Nanobody mutations against a bacterial DUF3224 protein

The target is a bacterial protein containing a DUF3224 domain, and the sequence used may represent just one domain of it. Its site is formed mostly by beta strands, with a short helical stretch and neighbouring loops.

Target sequence: MAIRATFEIEITPTEAVLPATGRFDFAKVWTGDIRGVSRGVMLSAGDPASGTAGYVALEVFEGTIGERSGTVAFQQLGTMDHGNQGLRYLVVPGSGTGDLVGAIGVLNLKVDSDSGIHSVVLELSSDR

Starting nanobody (VHH): QVQLVETGGGLVQPGGSLRLSCAASGFTGTILMHGWARQVPGKGLEWVSYIFGSGTTNYQDSVKGRFTISRDNAKSTVYLQMNSLKPEDTAVYYCATLLDPPGTPFVDESWGQGTQVTVSS

Structure prediction before any mutation:
Amino acid sequence: MAIRATFEIEITPTEAVLPATGRFDFAKVWTGDIRGVSRGVMLSAGDPASGTAGYVALEVFEGTIGERSGTVAFQQLGTMDHGNQGLRYLVVPGSGTGDLVGAIGVLNLKVDSDSGIHSVVLELSSDR
Amino acid sequence: QVQLVETGGGLVQPGGSLRLSCAASGFTGTILMHGWARQVPGKGLEWVSYIFGSGTTNYQDSVKGRFTISRDNAKSTVYLQMNSLKPEDTAVYYCATLLDPPGTPFVDESWGQGTQVTVSS
């Protein structure tokens, strides 16, 4: 079964850690087959409006994924090069607790081009 | 390109009031945050007040109770009502937006040109 969810996000700009970079703290509320909250930090450089930029992010989720309850971290590497976007959005291996121990996988995020809805399909690689 | 048009700065005596306005245009997507930062002489740039897309507001501690941010969604405009102004509030005030453009997980940050607020006798 595919694990499908959406999230709503609040993002707060925060004082940058390094010159010429950005820092944004965020909180997400997840609905669907992923249910709970996550909090994280995004660190960025470049200028997305110009078409060349990048970011990394780390967030900790608390709640339920499918039937599994616990905590787990997610990590992101976002790239944009001459307008071409890439995203690696992964469950951090070894970060799960509770029923999420051993969870690994890939989050496939789509941001709707009209509504801006953040939709995720999680491909949980398992047997861990 | 995003355009931010600021108005309302000026010179005022201590204890006075000013109302800043910032209209955003030329964007696509959702405004995640719209608000104000200031450059106080001798200090770095600091956030003053902002309003999230949800309508939740935030204020720097030093302005709570004196400043009020509000938003007119139909005009994509925010206002900063600044009451009980102090000499310490003297700064260039910059309007800023944080956008969530459709079709991308990237966030766009845009800034206005700034408007001077001077609180002096």

Residues are numbered sequentially along each chain, without an antibody numbering scheme. All structures and binding outcomes here are computed predictions, and none comes from an experiment. Each variant is made from, and compared with, the working design, meaning the best one so far.

1. The binder's F52, in CDR2, rests against target T12, while G103, in CDR3, forms backbone hydrogen bonds with target V111 and D112. What do F52Y and G103W do together? The variant is predicted to bind more weakly and cannot be placed reliably on the target. Tryptophan may crowd a close backbone approach, but the two mutations cannot be judged separately.

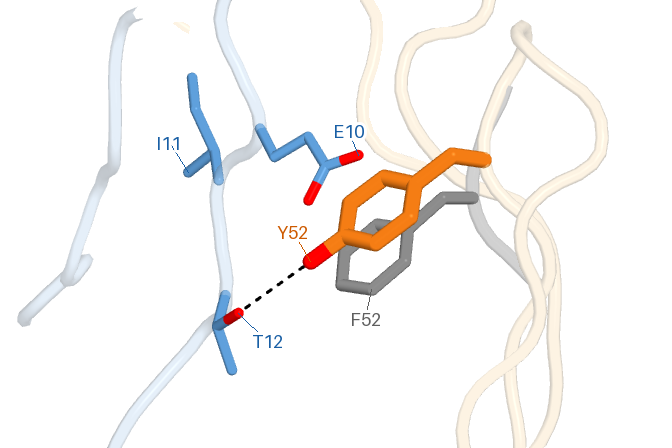
F52Y near target E10, I11 and T12, with the old side chain gray, the new one orange and target residues blue. Each close-up shows one of several predicted models, with close polar atoms joined by dashes; a bond that most other predictions lack is treated as absent in the text.

2. In CDR1, the binder's T30 has no consistent contact with the target. What follows from T30I? This mutation is expected to enhance affinity and enters the working design. Isoleucine grazes target D114, S115 and G116. In the binder's CDR3, P105 gains contact with target Y55 and L109, and T104 trades its hydrogen bond to target Q85 for packing. The benefit may come partly from this resettling, since the direct contact is so light.

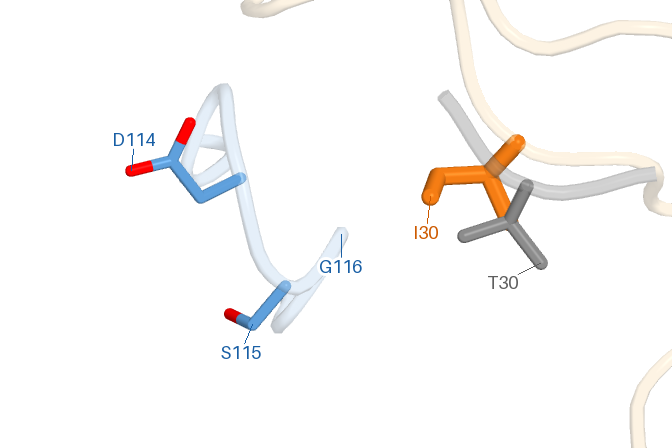
T30I beside target D114, S115 and G116.

3. The binder's Y50, in CDR2, lies against target T12. Does removing its hydroxyl with Y50F matter? The change is predicted to be neutral and is not kept. Phenylalanine makes the same contact, suggesting that the hydroxyl contributes little.

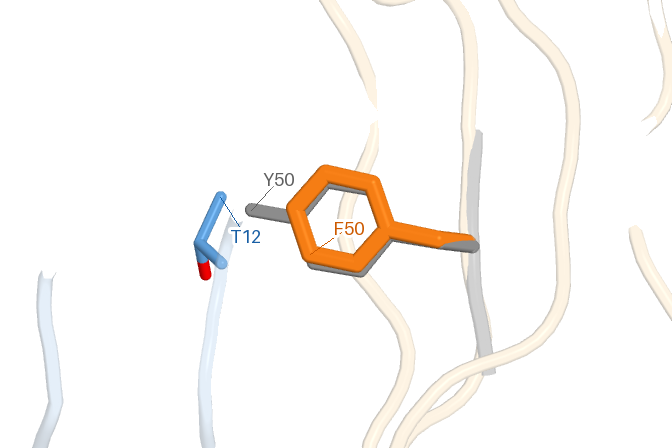
Y50F with target T12.

4. The binder's M33, in CDR1, sits against target P13, and D100, in CDR3, lightly touches target V111 and H118. How does M33R with D100S fare? The pair is predicted to be strongly deleterious, and no dependable complex emerges. Charged arginine may be a poor partner for a nonpolar proline ring, although either mutation could be responsible.

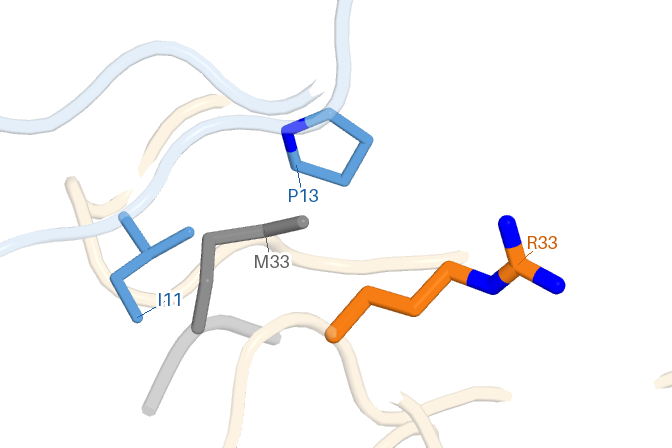
M33R near target I11 and P13.

5. In CDR3, the binder's T104 leans on target Q85. What is the effect of T104S? Predicted affinity is essentially unchanged, so threonine stays. Serine hydrogen-bonds to Q85, while the binder's P105 loses contact with target L109. Either small hydroxyl side chain seems to suit this polar neighbour.

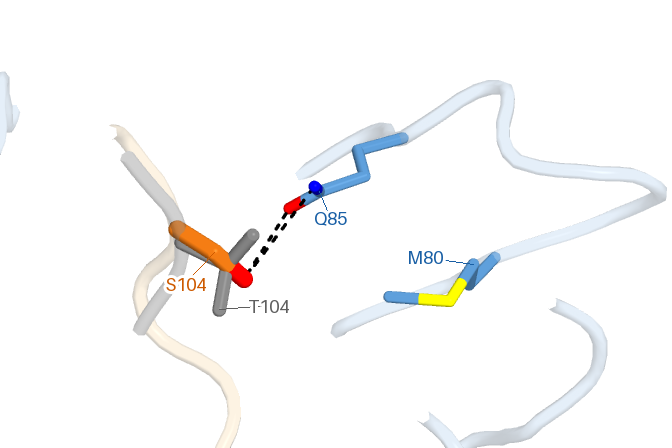
T104S near target M80 and Q85.

6. In the working design, the binder's G103 skims target Q85, V111 and S113. What happens with G103D? The variant is predicted to bind more weakly, with an uncertain position on the target. Aspartate may not fit this close approach, or the loop may need a backbone shape that glycine adopts most easily.

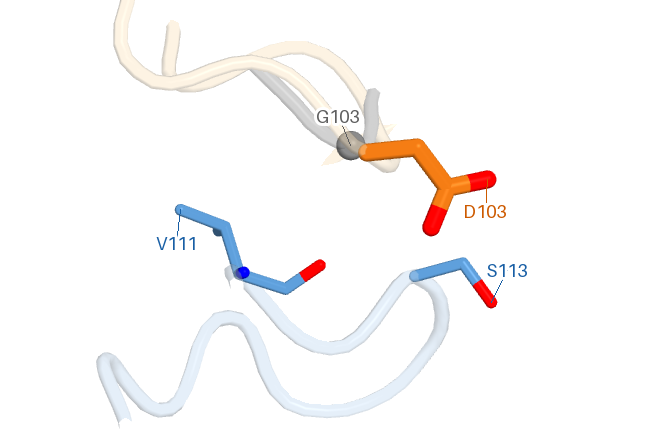
G103D beside target V111 and S113.

7. In CDR3, the binder's V107 nestles against target I11, F24 and M42, and D108 lies near the like charge of target D47. What comes of combining V107K and D108Q? Together they are expected to reduce affinity. Lysine keeps the I11 contact and hydrogen-bonds to target H118 but leaves F24 and M42, while glutamine meets target A49. The binder's W47 also loses a hydrogen bond to the backbone of target P13, and L98 loses contact with that proline. Lost nonpolar packing may outweigh any relief of charge repulsion, though neither mutation is tested alone.

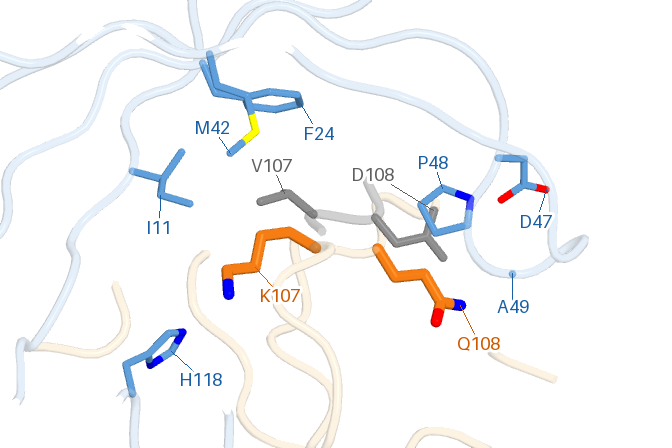
V107K and D108Q among target I11, F24, M42, D47, P48, A49 and H118.

8. The binder's F106, in CDR3, is surrounded by target P48, A53, G54, Y55, G78, T79 and M80. How does F106R compare? It is predicted to bind far more weakly, and the model finds no convincing arrangement. This largely nonpolar pocket probably suits a flat ring much better than a flexible, charged side chain.

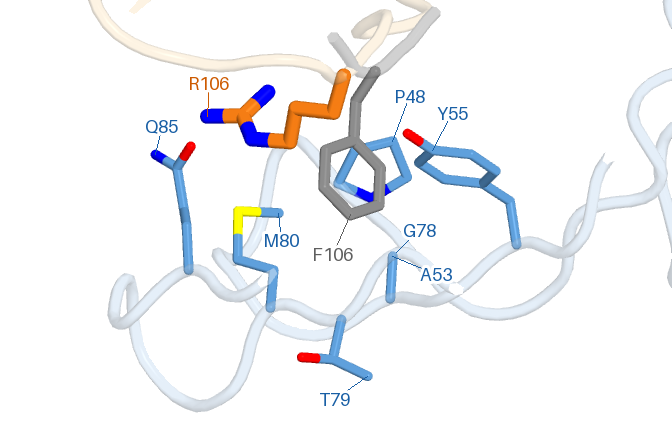
F106R among target P48, A53, Y55, G78, T79, M80 and Q85.

9. With the binder's F106 still in that pocket, what does the smaller, uncharged substitution F106T do? It is expected to reduce affinity sharply, again leaving the placement unresolved. Threonine probably leaves much of the pocket empty, so avoiding charge appears insufficient without the size and shape of the ring.

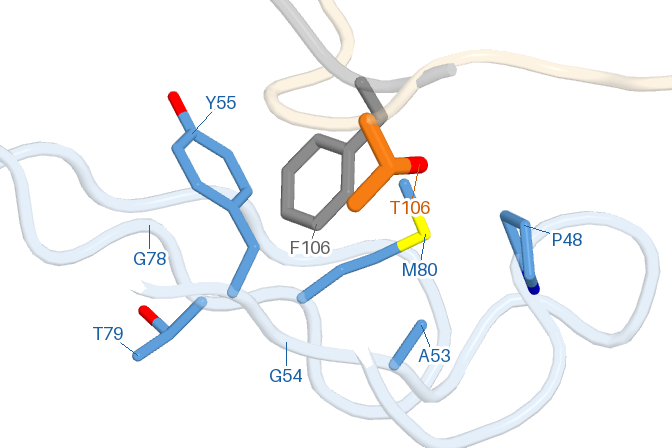
F106T among target P48, A53, G54, Y55, G78, T79 and M80.

10. The binder's L32, in CDR1, makes only glancing contact with target I11. What does L32F bring? The mutation is predicted to be deleterious, and the complex is too uncertain to read new contacts from. A rigid ring may fit poorly here, even though both side chains are nonpolar.

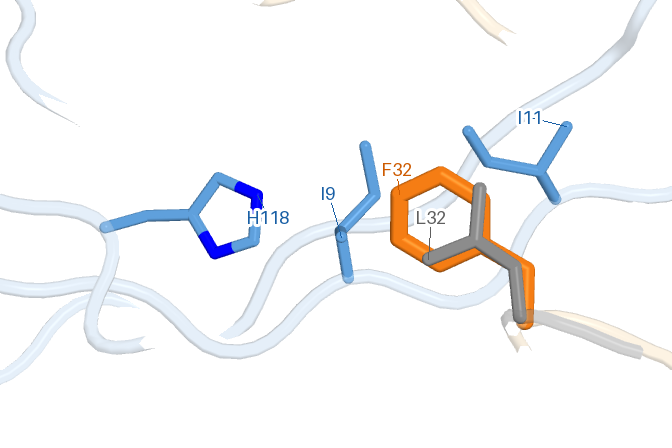
L32F near target I9, I11 and H118.

11. The binder's L98, in CDR3, lies across target I11, T12, P13 and F24. How is its isomer received in L98I? The predicted effect is neutral, and leucine remains. Isoleucine reaches the same residues, though the binder's P105 and V107 lose contact with target L109 and M42, respectively. This patch appears to accept either branching pattern in a nonpolar side chain of this size.

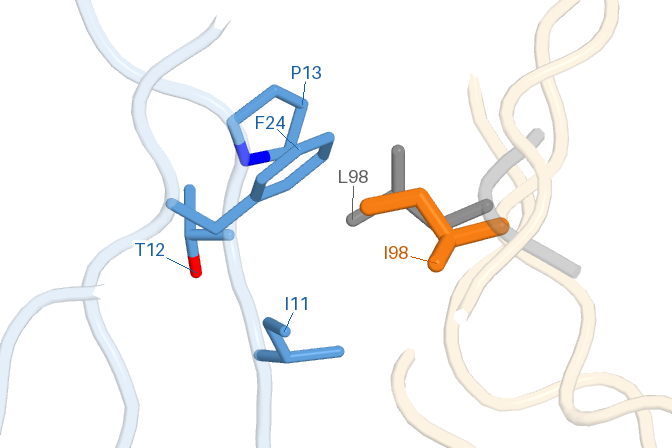
L98I with target I11, T12, P13 and F24.

12. The binder's D108 still sits close to target D47. What does D108S do on its own? The variant is predicted to bind more tightly and becomes the working design. Serine settles against target P48, and removing the negative charge plausibly relieves repulsion. D108Q also removed that charge, but any benefit may have been masked by V107K.

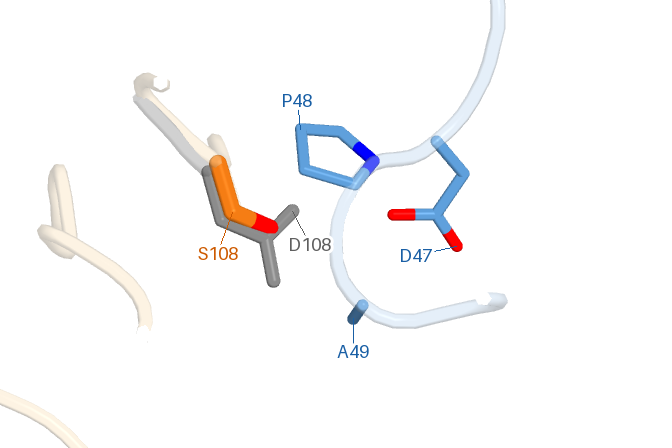
D108S beside target D47, P48 and A49.

13. In CDR3, the binder's P102 just brushes target S113. Does P102F change the picture? Binding is predicted to stay about the same, and proline is retained. The new ring only grazes target Q85. The binder's I30, L32 and F52 gain packing against target G116, I11 and T12, respectively, while V107 loses its contact with target I11. Position 102 seems peripheral, with room for a ring but little for it to grip.

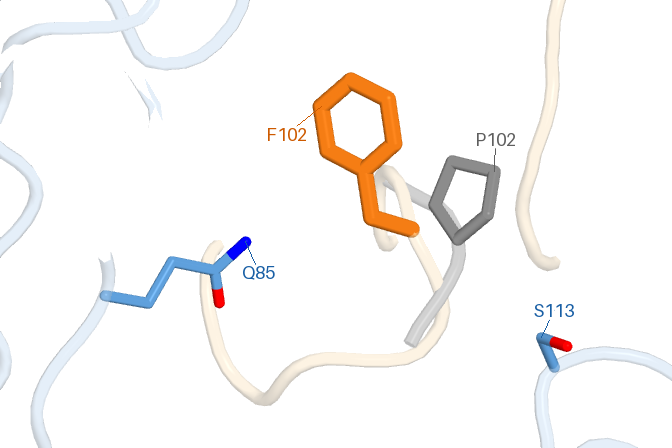
P102F near target Q85 and S113.

14. The binder's H34, in CDR1, has no regular partner on the target, and Y50 still meets target T12. What is the result of H34N with Y50L? The pair is predicted to be beneficial, and both mutations are carried forward. Asparagine likewise makes no lasting target contact, and leucine keeps the one with T12. The binder's L32, W47 and E109 gain packing on target I11, T12 and P13, respectively, although V107 loses its contact with I11. Smaller side chains may let this face settle against the target's strand, but neither mutation can take the credit alone.

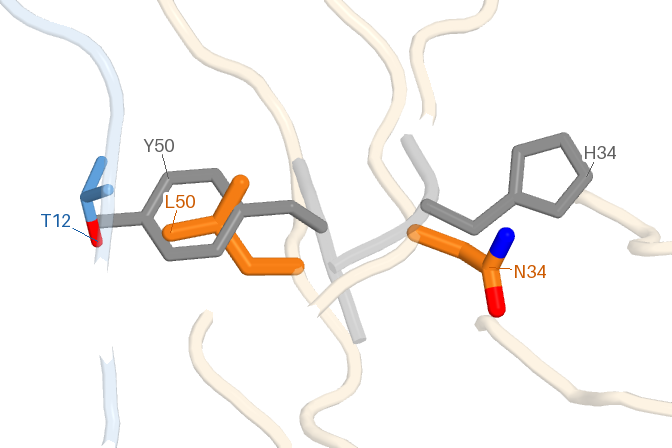
Y50L and H34N, with target T12.

15. The binder's G103 now passes lightly over target Q85, V111, D112 and S113. How does the nonpolar substitution G103L turn out? It is predicted to bind much more weakly. The leucine residue touches S113 and forms a backbone hydrogen bond to Q85, contacts that do not explain the loss. Since every variant replacing this glycine fares worse, the loop probably depends on its small size or backbone freedom.

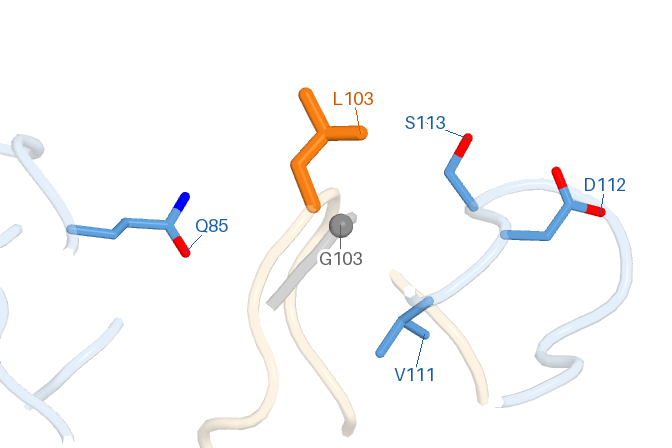
G103L among target Q85, V111, D112 and S113.

16. The binder's D100 is in only faint contact with target V111 and H118. What follows from D100H? The mutation is expected to enhance affinity and joins the working design. Histidine presses against both residues and hydrogen-bonds to H118. The binder's F52 gains contact with target I11 and G103 makes a backbone hydrogen bond to target S113, while P105 leaves target L109. The imidazole ring likely helps by offering both a packing surface and a polar partner, a combination that aspartate and serine supply less well.

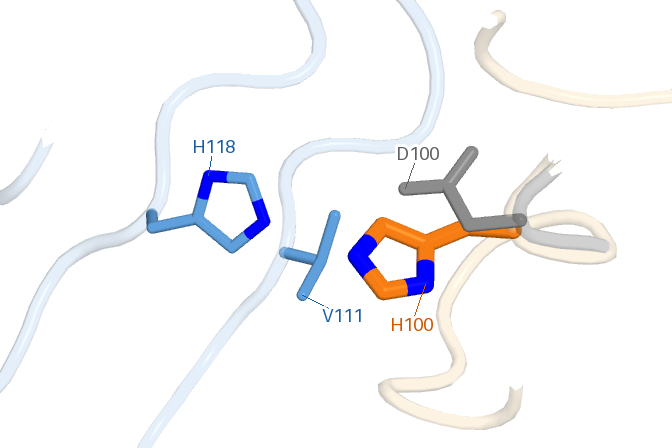
D100H with target V111 and H118.

17. The binder's L50 rests on target T12. What does L50P do? This variant is predicted to bind more weakly. Proline keeps the T12 contact and the binder's F52 gains one there, so the contacts offer no explanation. Unlike tyrosine, phenylalanine and leucine, proline lacks a backbone NH and may distort the nanobody strand that carries it.

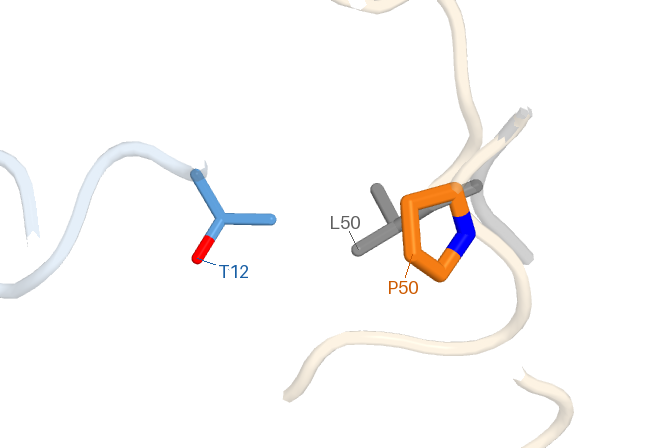
L50P with target T12.

18. The binder's V107 now sits against target F24 and M42. How does V107D fare? It is predicted to be severely deleterious, with no trustworthy placement on the target. Burying a carboxylate against these nonpolar side chains is probably costly. The earlier variant containing V107K is consistent with this patch disfavouring charge of either sign.

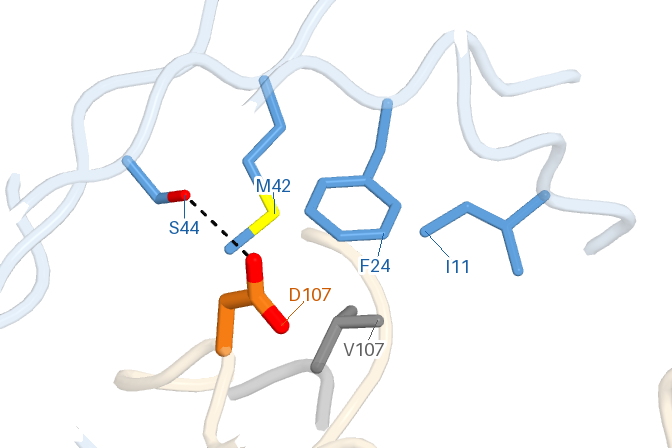
V107D near target I11, F24, M42 and S44.

The best design overall carries T30I, H34N, Y50L, D100H and D108S. It is predicted to bind far more tightly than the starting nanobody, and its interface is modelled with confidence.

Final sequence: QVQLVETGGGLVQPGGSLRLSCAASGFTGIILMNGWARQVPGKGLEWVSLIFGSGTTNYQDSVKGRFTISRDNAKSTVYLQMNSLKPEDTAVYYCATLLHPPGTPFVSESWGQGTQVTVSS

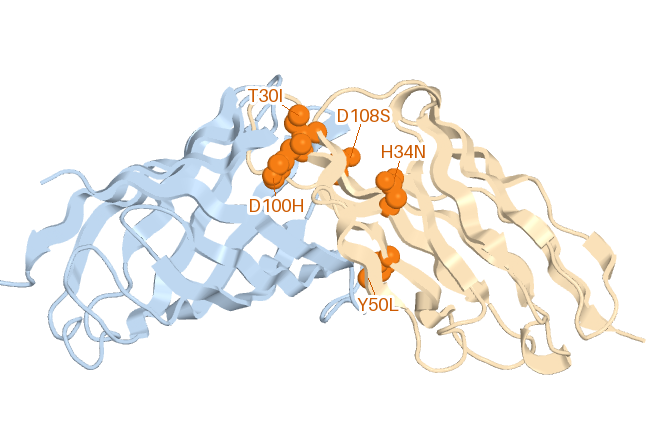
The whole final complex, with the target pale blue, the binder pale orange and side chains that differ from the start as orange spheres.

Against this target, the predictions favor a nonpolar core supplied by CDR3. Binder position 106 calls for phenylalanine in the pocket lined by target P48, Y55 and M80. Position 107 suits valine against target F24 and M42, and position 98 takes leucine or isoleucine over target I11 to P13. The binder's L32, M33, W47, L50 and F52 extend the packing along target E10 to P13, with L50 favored as part of a pair with N34.

Around that core, the predictions favor the binder's I30 near target G116, H100 against target V111 and H118, glycine at 103, and uncharged serine at 108 near target D47. Binder position 104 accepts threonine or serine, and 102 accepts proline or phenylalanine. They argue against charge at binder positions 106 and 107, a small residue at 106, any side chain at 103, phenylalanine at 32 and proline at 50.